# Redesigning a minibinder against Xanthomonas TatD

The target was the hydrolase TatD from Xanthomonas.

Target sequence: MHCHLDLYPDPGVEVERAGRSGAYVLSVTTTPSAWIKTRELASRYPRIKTALGLHPQLAGERIRELSLFDRLLPEARYVGEVGLDGGSDCREFWSRQVEVFHHVLKSCADQGGRILTIHSRNAATEVMDSLDQHKGFGVAILHWFSGTKRELARAIEMDCWFSVGSAMVSGAKGRELVKLMPPERVLTETDGPFAKLRGRALAPAQCSEVVQHLSQTWSVSTEVAAEQVVKNLRELVSL

Starting binder sequence: QYSEEDLEDFKFVLRVLAAPLASGELHPGSGGASAIPNPKAVRKMHRLVAKYPEFREHLRELLRNQFGFSEADFEELVRPQ

Co-folded model of the target and the binder:
């Protein structure tokens, strides 16, 4: 479950709602300096985990925080959101993005690996090249994968995991990509708090719309689709 | 009601704000949008806040509830230069 607890208007309310649901939630962060406060928000609920991140869109202005990343990494099992953004609006800082991402991968590998949730917009090949250069980084979850079918085939061969949200499955390209993903490597995301802005239910643990799309894609009942996602999540957290 | 592109732009704005808010570089009394070292994000913020009351309200509540911004502090932040 991928969400941004620190970006909710009232994060205390949302933390309690998610905690009472009993669901596993991974709260990603945009920079290392946000990690301590965001982790504190969810400290009462053991099923809510906070990922240590430095978002590629912020690499240009926050690369100085890599030393803080390294200091916090021993306390973090989950790393994210990290990766590369090849969009035209991010090209000015491409070399700094690469420097940040490679530093993160090296640090994870040096410390025995982590579970990473990874941004790869317009950069799937470059993300996978970086992963190949840094064996031992841990486990890669490709958040909202939007690459080509050939790039997806490579990600599958590399044993990547995929997190899928309702926005991804509402489009034709996203549905075609999800059809090709191994069901055993699919996780769900709620994209909170932004589901509220789309006029949808605000439950961070609620993924029923995504599960309905997965059941259609996999040609199984919604109950079977939900069981597969839960099994995948249990396997991931046992790593 | 709003485009997926505008929603992604708003996510970008929130990501850019999260770091200076967490570090204390951006705080009540910091002098508005000039404390944000990302001119592209500032322009997107001003456009989106003007266009979508939902985005304006989301930002107002986030700044008030988490970071103690007064209404005057918020208005100073979102005022176009």
């Amino acid at each position: 479950m991928h969400c941004h607890l620190d970006l909710y208007p009232d994060p205390g309310v949302e933390v309690e709602r998610a905690g009472r649901s009993g669901a596993y939630v991974l709260s990603v962060t945009t920079t290392p300096s946000a990690w301590i406060k965001t982790r504190e928000l969810a400290s009462r609920y053991p099923r809510i985990k906070t990922a240590l991140g430095l978002h590629p869109q912020l690499a240009g202005e926050r690369i100085r925080e890599l030393s803080l990343f390294d200091r916090l990494l021993p306390e973090a099992r989950y790393v994210g959101e990290v990766g590369l953004d090849g969009g035209s609006d991010c090209r000015e800082f491409w070399s700094r993005q690469v420097e940040v991402f490679h530093h993160v991968l090296k640090s994870c590998a040096d410390q025995g690996g982590r579970i990473l949730t990874i941004h790869s917009r317009n950069a799937a090949t470059e993300v996978m090249d970086s992963l190949d250069q840094h064996k031992g980084f841990g486990v890669a979850i490709l958040h909202w994968f939007s690459g080509t079918k050939r790039e997806l085939a490579r990600a599958i061969e590399m044993d990547c995991w995929f997190s899928v949200g309702s926005a991804m499955v509402s489009g034709a390209k996203g549905r075609e990509l999800v059809k090709l993903m191994p069901p055993e490597r699919v996780l769900t995301e709620t994209d909170g708090p932004f589901a509220k802005l789309r006029g949808r239910a605000l439950a961070p643990a609620q993924c029923s719309e995504v599960v309905q799309h997965l059941s259609q894609t996999w040609s199984v009942s919604t109950e079977v689709a939900a069981e597969q996602v839960v099994k995948n999540l249990r396997e991931l957290v046992s790593l | 009601q709003y485009s997926e592109e505008d929603l992604e732009d708003f996510k970008f704005v929130l990501r850019v704000l999260a770091a200076p808010l967490a570090s204390g570089e951006l705080h009540p009394g910091s002098g508005g949008a000039s404390a944000i070292p990302n001119p592209k994000a500032v322009r997107k913020m001003h456009r989106l806040v003007a266009k979508y009351p939902e985005f304006r309200e989301h930002l107002r509540e986030l700044l008030r509830n988490q970071f103690g911004f007064s209404e005057a502090d918020f208005e100073e932040l979102v005022r176009p230069q």

All structures and effects on binding described here were computed, and none was measured experimentally.

## P20→L

Binder P20, in helix 1, only grazed target R62. Taken on its own, P20→L was predicted to favor binding, and it was carried forward.

Leucine made equally little contact, so the site itself offered no explanation. Replacing proline may have steadied the helix, and elsewhere binder E25 gained a salt bridge to target R64.

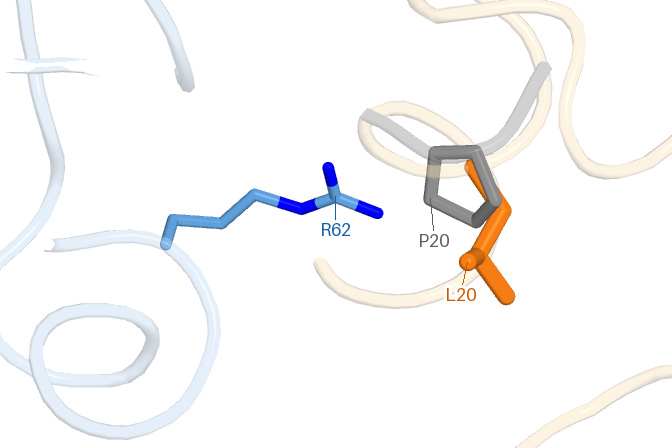
P20→L beside target R62, with the old side chain gray, the new one orange and target residues blue. Dashes in these pictures mark polar contacts in a single prediction; the description keeps to bonds found in a majority of the models.

## E8→R, K11→E, R15→E and A19→I

In helix 1, binder E8 and K11 formed salt bridges with target R121 and D191, respectively. Binder R15 hydrogen-bonded to target H55 and Q57, and A19 touched target R62. Should these changes be made, the prediction ran, recognition would deteriorate sharply.

No reliable bound arrangement emerged, and the set was dropped. The charge reversals probably turned attraction into repulsion.

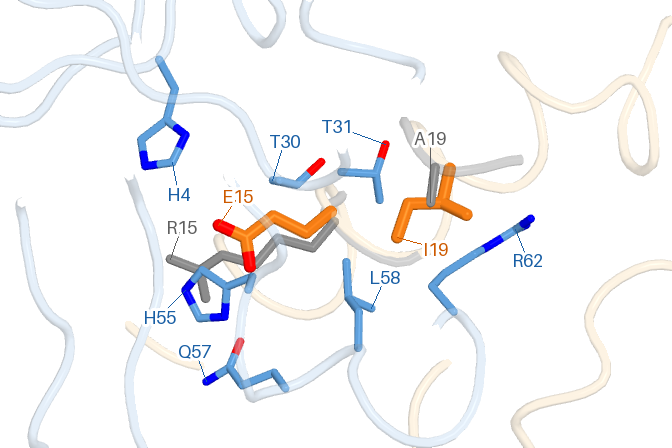
R15→E and A19→I near target H55, Q57 and R62.

## Y2→F, E8→Y and A22→Y

Binder Y2, in the opening loop, touched target L197, while E8 paired with target R121 and A22 met target S33 and A34. With these changes, the binder was predicted to grip better, and all were kept.

F2 retained its contact, and Y8 hydrogen-bonded to target Q57 and D89. Y22 reached further, to target K37 and the D6 backbone. The tyrosines plausibly helped by combining broad rings with hydrogen bonding, though no change was tested alone.

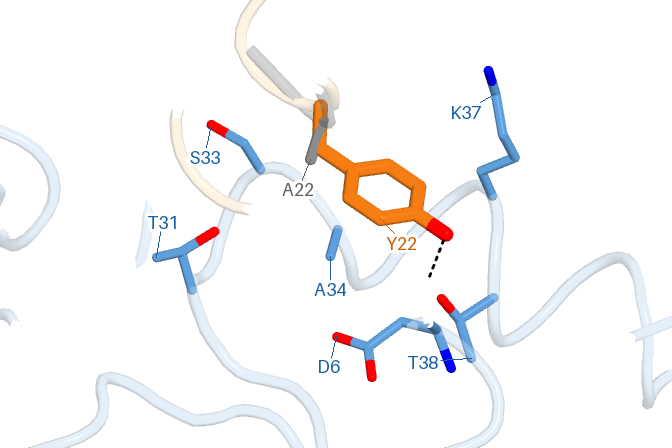
A22→Y among target D6, S33, A34 and K37.

## L7→Y, K11→R and K40→R

Binder L7 lay against target L197 and R198, K11 met target D191 and F194, and K40, in helix 2, skimmed target D89 and E92. The prediction for this trio: binding deteriorated versus the best design so far.

Y7 traded target L197 for W144 and F194, R11 kept the salt bridge, and R40 found no stable partner. Leucine may have suited the aliphatic surface of target L197 better.

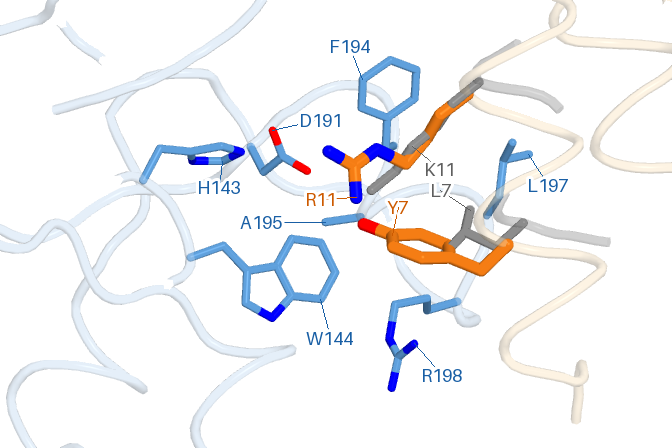
L7→Y and K11→R near target W144, D191, F194 and L197.

## K11→F, Y22→H and S23→L

Binder K11 paired with target D191, Y22 spanned target D6, S33, A34 and K37, and neighboring S23 brushed target S33 and R62. Relative to the best design so far, the modeled variant strongly disfavored complex formation.

F11 lost the salt bridge, and H22 retained only target A34. Those losses likely outweighed L23's closer contact with target R62.

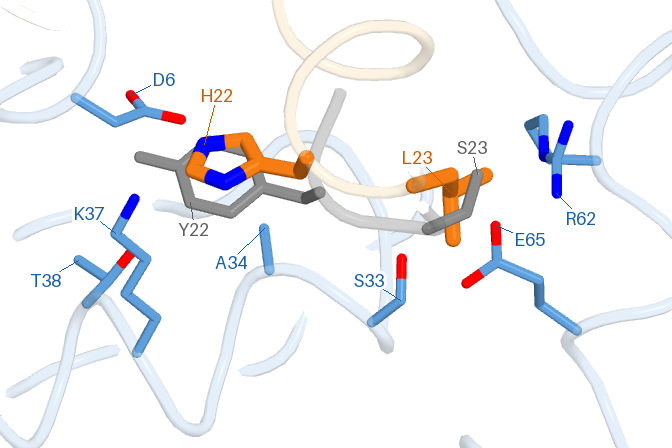
Y22→H and S23→L near target D6, A34 and R62.

## Y8→E, Y22→A and E25→D

Binder Y8 hydrogen-bonded to target Q57 and D89, and Y22 to the target's D6 backbone. Loop residue E25 paired with target R62 and R64. Taken together, the changes were predicted to disfavor binding.

E8 had no lasting contact, A22 reached only target S33 and A34, and the shorter D25 lost target R64. Reduced reach probably hurt.

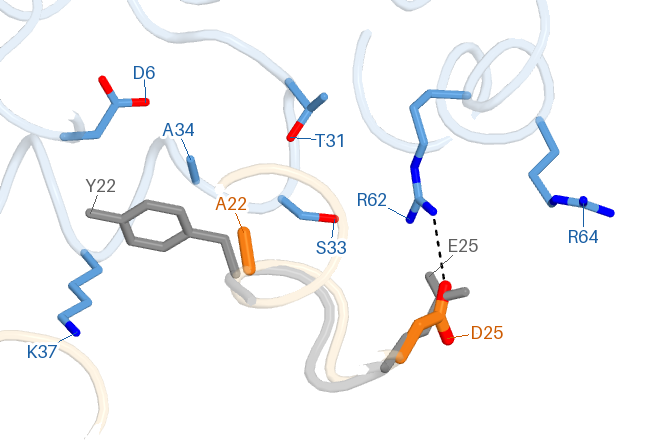
Y22→A and E25→D near target S33, A34, R62 and R64.

## Q1→W, V16→N and E25→W

Binder Q1, at the chain's tip, skimmed target L197 through G199. V16 grazed target L58 and E61, and E25 bridged target R62 and R64. Were these changes made, recognition would be expected to deteriorate.

W1 found target K196, N16 remained peripheral, and W25 lost both salt bridges. Binder F2, L7 and F10 also left target L197, likely adding to the cost.

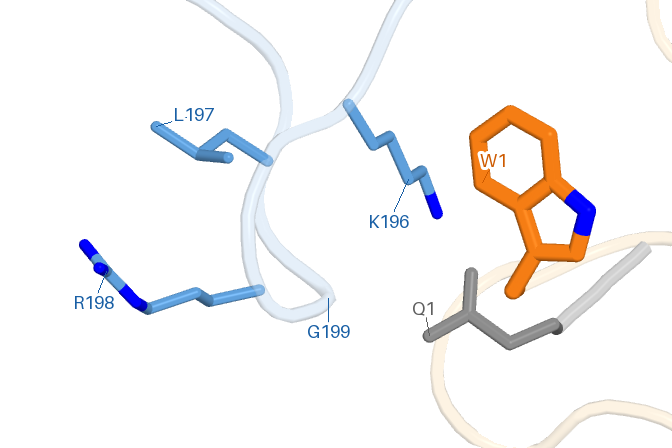
Q1→W beside target K196, L197, R198 and G199.

## S23→Q, L62→V and N65→E

Binder S23 brushed target S33 and R62. In helix 3, L62 rested on target L7 and P9, and N65 hydrogen-bonded to that proline's backbone. With these changes, the modeled grip was far worse.

Q23 gained a hydrogen bond to target E65, but V62 lost target L7 and binder E65 lost the backbone bond. A looser fit along helix 3 may have been responsible.

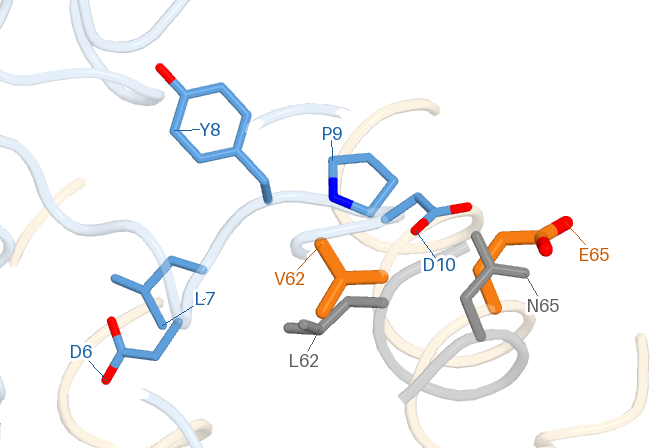
L62→V and N65→E near target L7, P9 and D10.

## F10→L, K11→V, V16→Y and N65→H

Binder F10 touched target L197, K11 paired with target D191, V16 grazed target L58 and E61, and N65 bonded to target P9. The computed result: binding deteriorated versus the best design so far.

L10 kept its partner, Y16 hydrogen-bonded to target E61, and H65 shifted to target D10. Uncharged V11 could not form the salt bridge, one plausible cause.

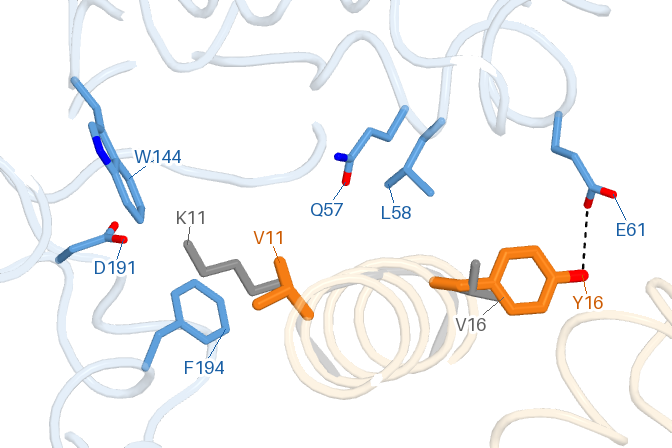
K11→V and V16→Y near target L58, E61, D191 and F194.

## R15→N

Binder R15 lay against target T30, H55 and L58, hydrogen-bonding to target H55 and Q57. Relative to the best design so far, R15→N was predicted to disfavor complex formation.

Asparagine kept the packing and the bond to target Q57, but lost the bond to target H55. Arginine's reach or charge probably mattered.

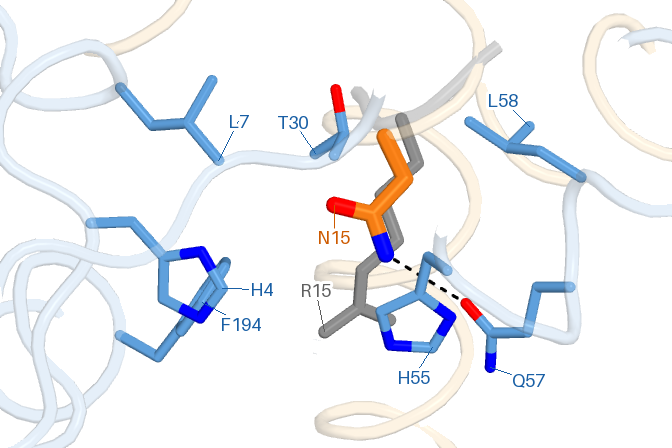
R15→N among target T30, H55, Q57 and L58.

## A19→S, H58→Y, L62→F and N65→I

Binder A19 touched target R62. In helix 3, H58 bonded to the target's L7 backbone and met its P9 and P193, L62 covered target L7 and P9, and N65 bonded to target P9. Taken together, these changes were predicted to favor binding, and were carried forward.

S19 and F62 kept the same partners, Y58 added target L197, and I65 traded the hydrogen bond for packing against target P9 and D10. Fuller nonpolar coverage around the proline may explain the shared gain.

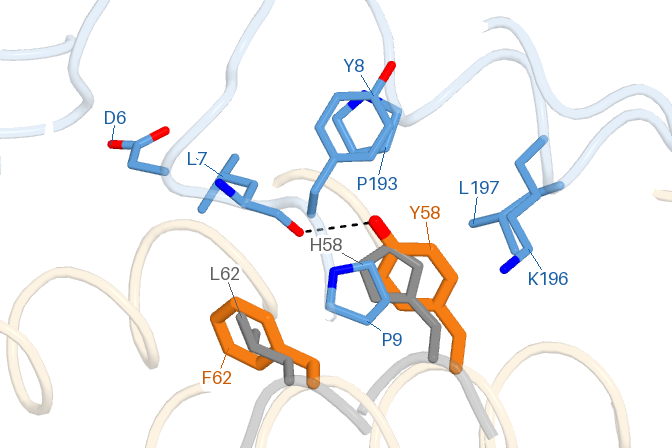
H58→Y and L62→F near target L7, P9, P193 and L197.

## L7→F, E25→D, Y58→Q and E61→L

Binder L7 touched target L197 and R198, and E25 bridged target R62 and R64. Binder Y58 spanned target L7, P9, P193 and L197, while binder E61 met target P9. Should all be changed, recognition would be expected to deteriorate greatly.

D25 and L61 preserved their contacts, but F7 swapped target L197 for F194, and Q58 retained only target L197. The losses at binder positions 7 and 58 were the likelier causes.

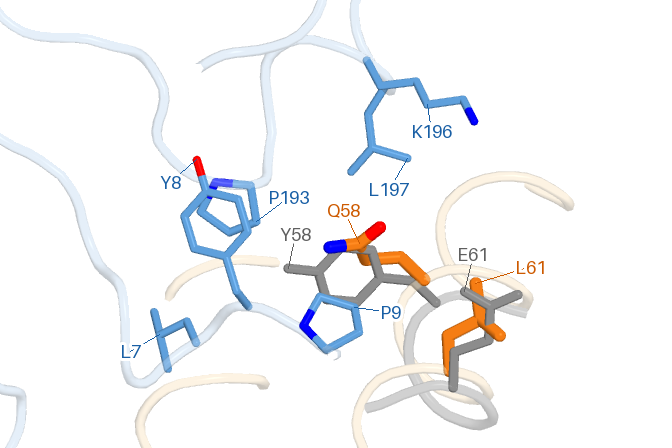
Y58→Q and E61→L near target L7, P9, P193 and L197.

## L7→Y, Y22→T and Q66→W

Binder L7 met target L197 and R198, and Y22 bonded to target D6. Q66, in helix 3, hydrogen-bonded to the target backbone at D6 and Y8. With these changes, the predicted grip was much worse.

Y7 again left target L197, and T22 lost target D6 and K37. W66 touched target P11 and L41 without the backbone bonds, suggesting that bulk could not replace polar anchoring.

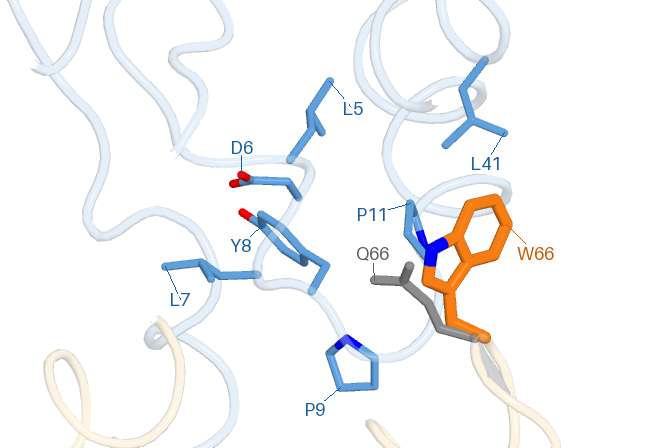
Q66→W near target D6, Y8, P11 and L41.

## L7→V, Y22→M and F62→W

Binder L7 rested on target L197 and R198, Y22 spanned target D6, S33, A34 and K37, and F62 covered target L7 and P9. The prediction: binding fell far below the best design so far.

V7 merely brushed target F194, and M22 kept only target A34. W62's new bond to the target's D6 backbone apparently could not compensate.

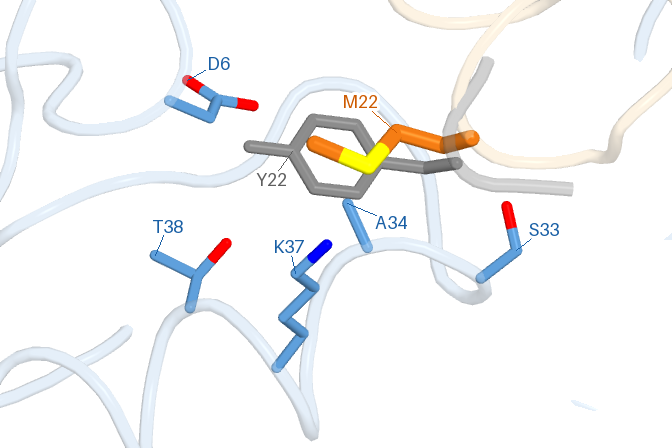
Y22→M among target D6, S33, A34 and K37.

## R15→T

Binder R15 touched target T30 and hydrogen-bonded to target H55 and Q57. Relative to the best design so far, R15→T was computed to strongly disfavor complex formation.

Threonine still packed there but made neither bond. Asparagine had kept one and suffered less, suggesting that these bonds mattered beyond simply filling the space.

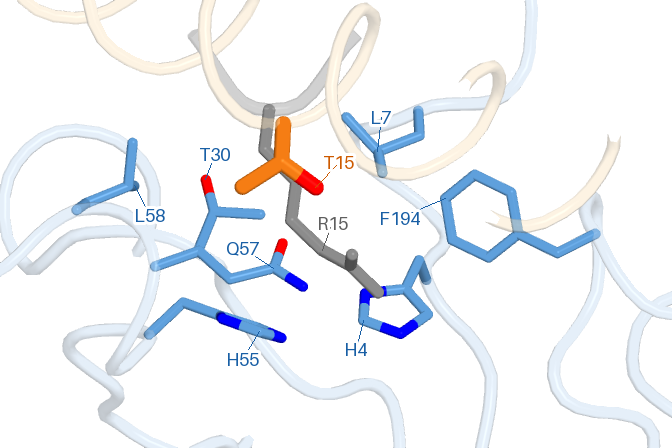
R15→T among target T30, H55, Q57 and L58.

## I65→K

Binder I65 lay against target P9 and D10. Taken on its own, I65→K appeared binding-neutral in the model, and isoleucine stayed.

Lysine retained contact with target P9, its long hydrocarbon stem perhaps standing in for isoleucine.

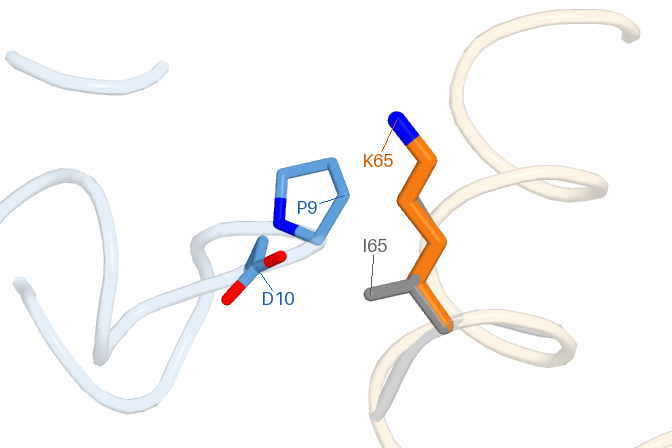
I65→K beside target P9 and D10.

## Y22→S, S23→W and Y58→E

Binder Y22 and Y58 bonded to the target backbone at D6 and L7, respectively, while S23 skimmed target S33 and R62. Were these changes made, predicted recognition would deteriorate sharply.

W23 hydrogen-bonded to target E65, but S22 had no stable partner, E58 lost the backbone bond, and binder Y8 shed hydrogen bonds too. Removing both rings likely outweighed the gain.

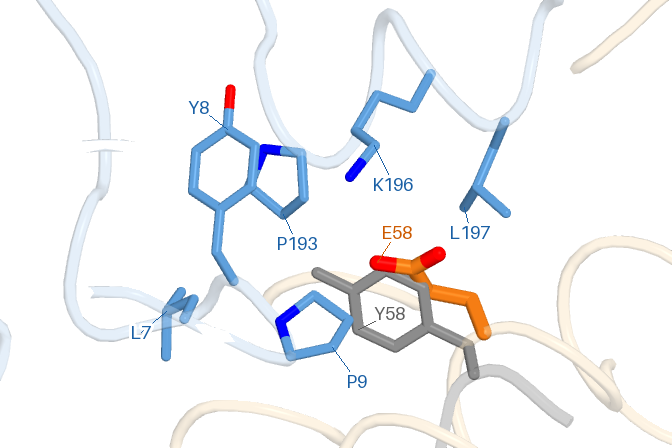
Y58→E near target L7, P9, P193 and L197.

## K11→D, F12→I, A18→G and S23→N

Along helix 1, binder K11 paired with target D191 and F12 touched target Q57. A18 grazed target L7, and S23 brushed target S33 and R62. With these changes, the binder was expected to grip worse.

N23 hydrogen-bonded to target S33, R62 and E65, but D11 lost the salt bridge, and I12 and G18 made little contact. The charge reversal probably hurt, and glycine may have loosened the helix.

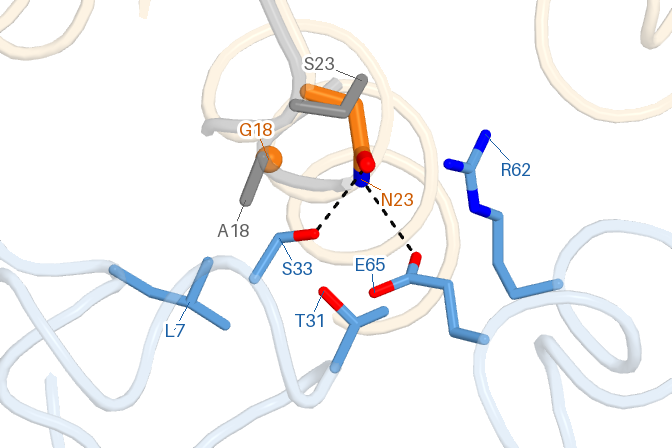
S23→N and A18→G near target L7, S33, R62 and E65.

## What this target wants from a binder

The best design overall combined Y2→F, E8→Y, A19→S, P20→L, A22→Y, H58→Y, L62→F and N65→I. It was predicted to bind far better than the start, with a confidently modeled interface.

Final sequence: QFSEEDLYDFKFVLRVLASLLYSGELHPGSGGASAIPNPKAVRKMHRLVAKYPEFREYLREFLRIQFGFSEADFEELVRPQ

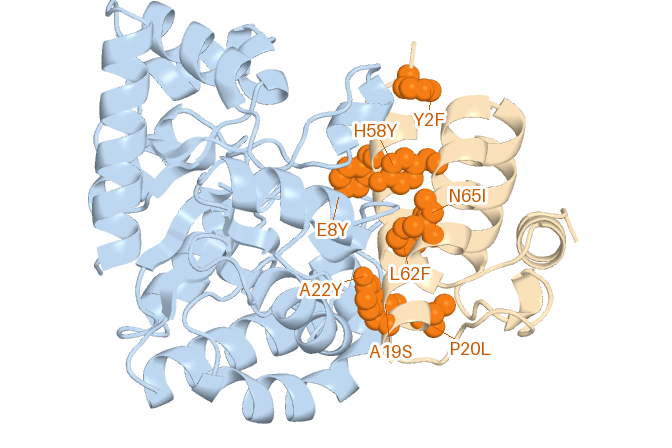
The final complex, with the target pale blue, the binder pale orange and changed side chains as orange spheres.

The predictions favored long, polar side chains along helix 1. The clearest evidence was for binder R15, bonding to target H55 and Q57. Grouped changes also supported K11 opposite target D191, tyrosines at binder positions 8 and 22, and an acidic loop residue at 25 facing target R62 and R64. Leucine beat proline at binder position 20 despite scant contact.

Nonpolar packing was favored elsewhere: binder F2, L7 and F10 around target L197, and binder Y58 and F62 over target L7 and P9, with binder Q66 adding backbone hydrogen bonds. Binder position 65 accepted isoleucine or lysine.

The predictions argued against shortening binder R15. Less directly, since those changes came in groups, they discouraged replacing binder L7, removing the positive charge at 11, or giving up the tyrosines at 22 and 58.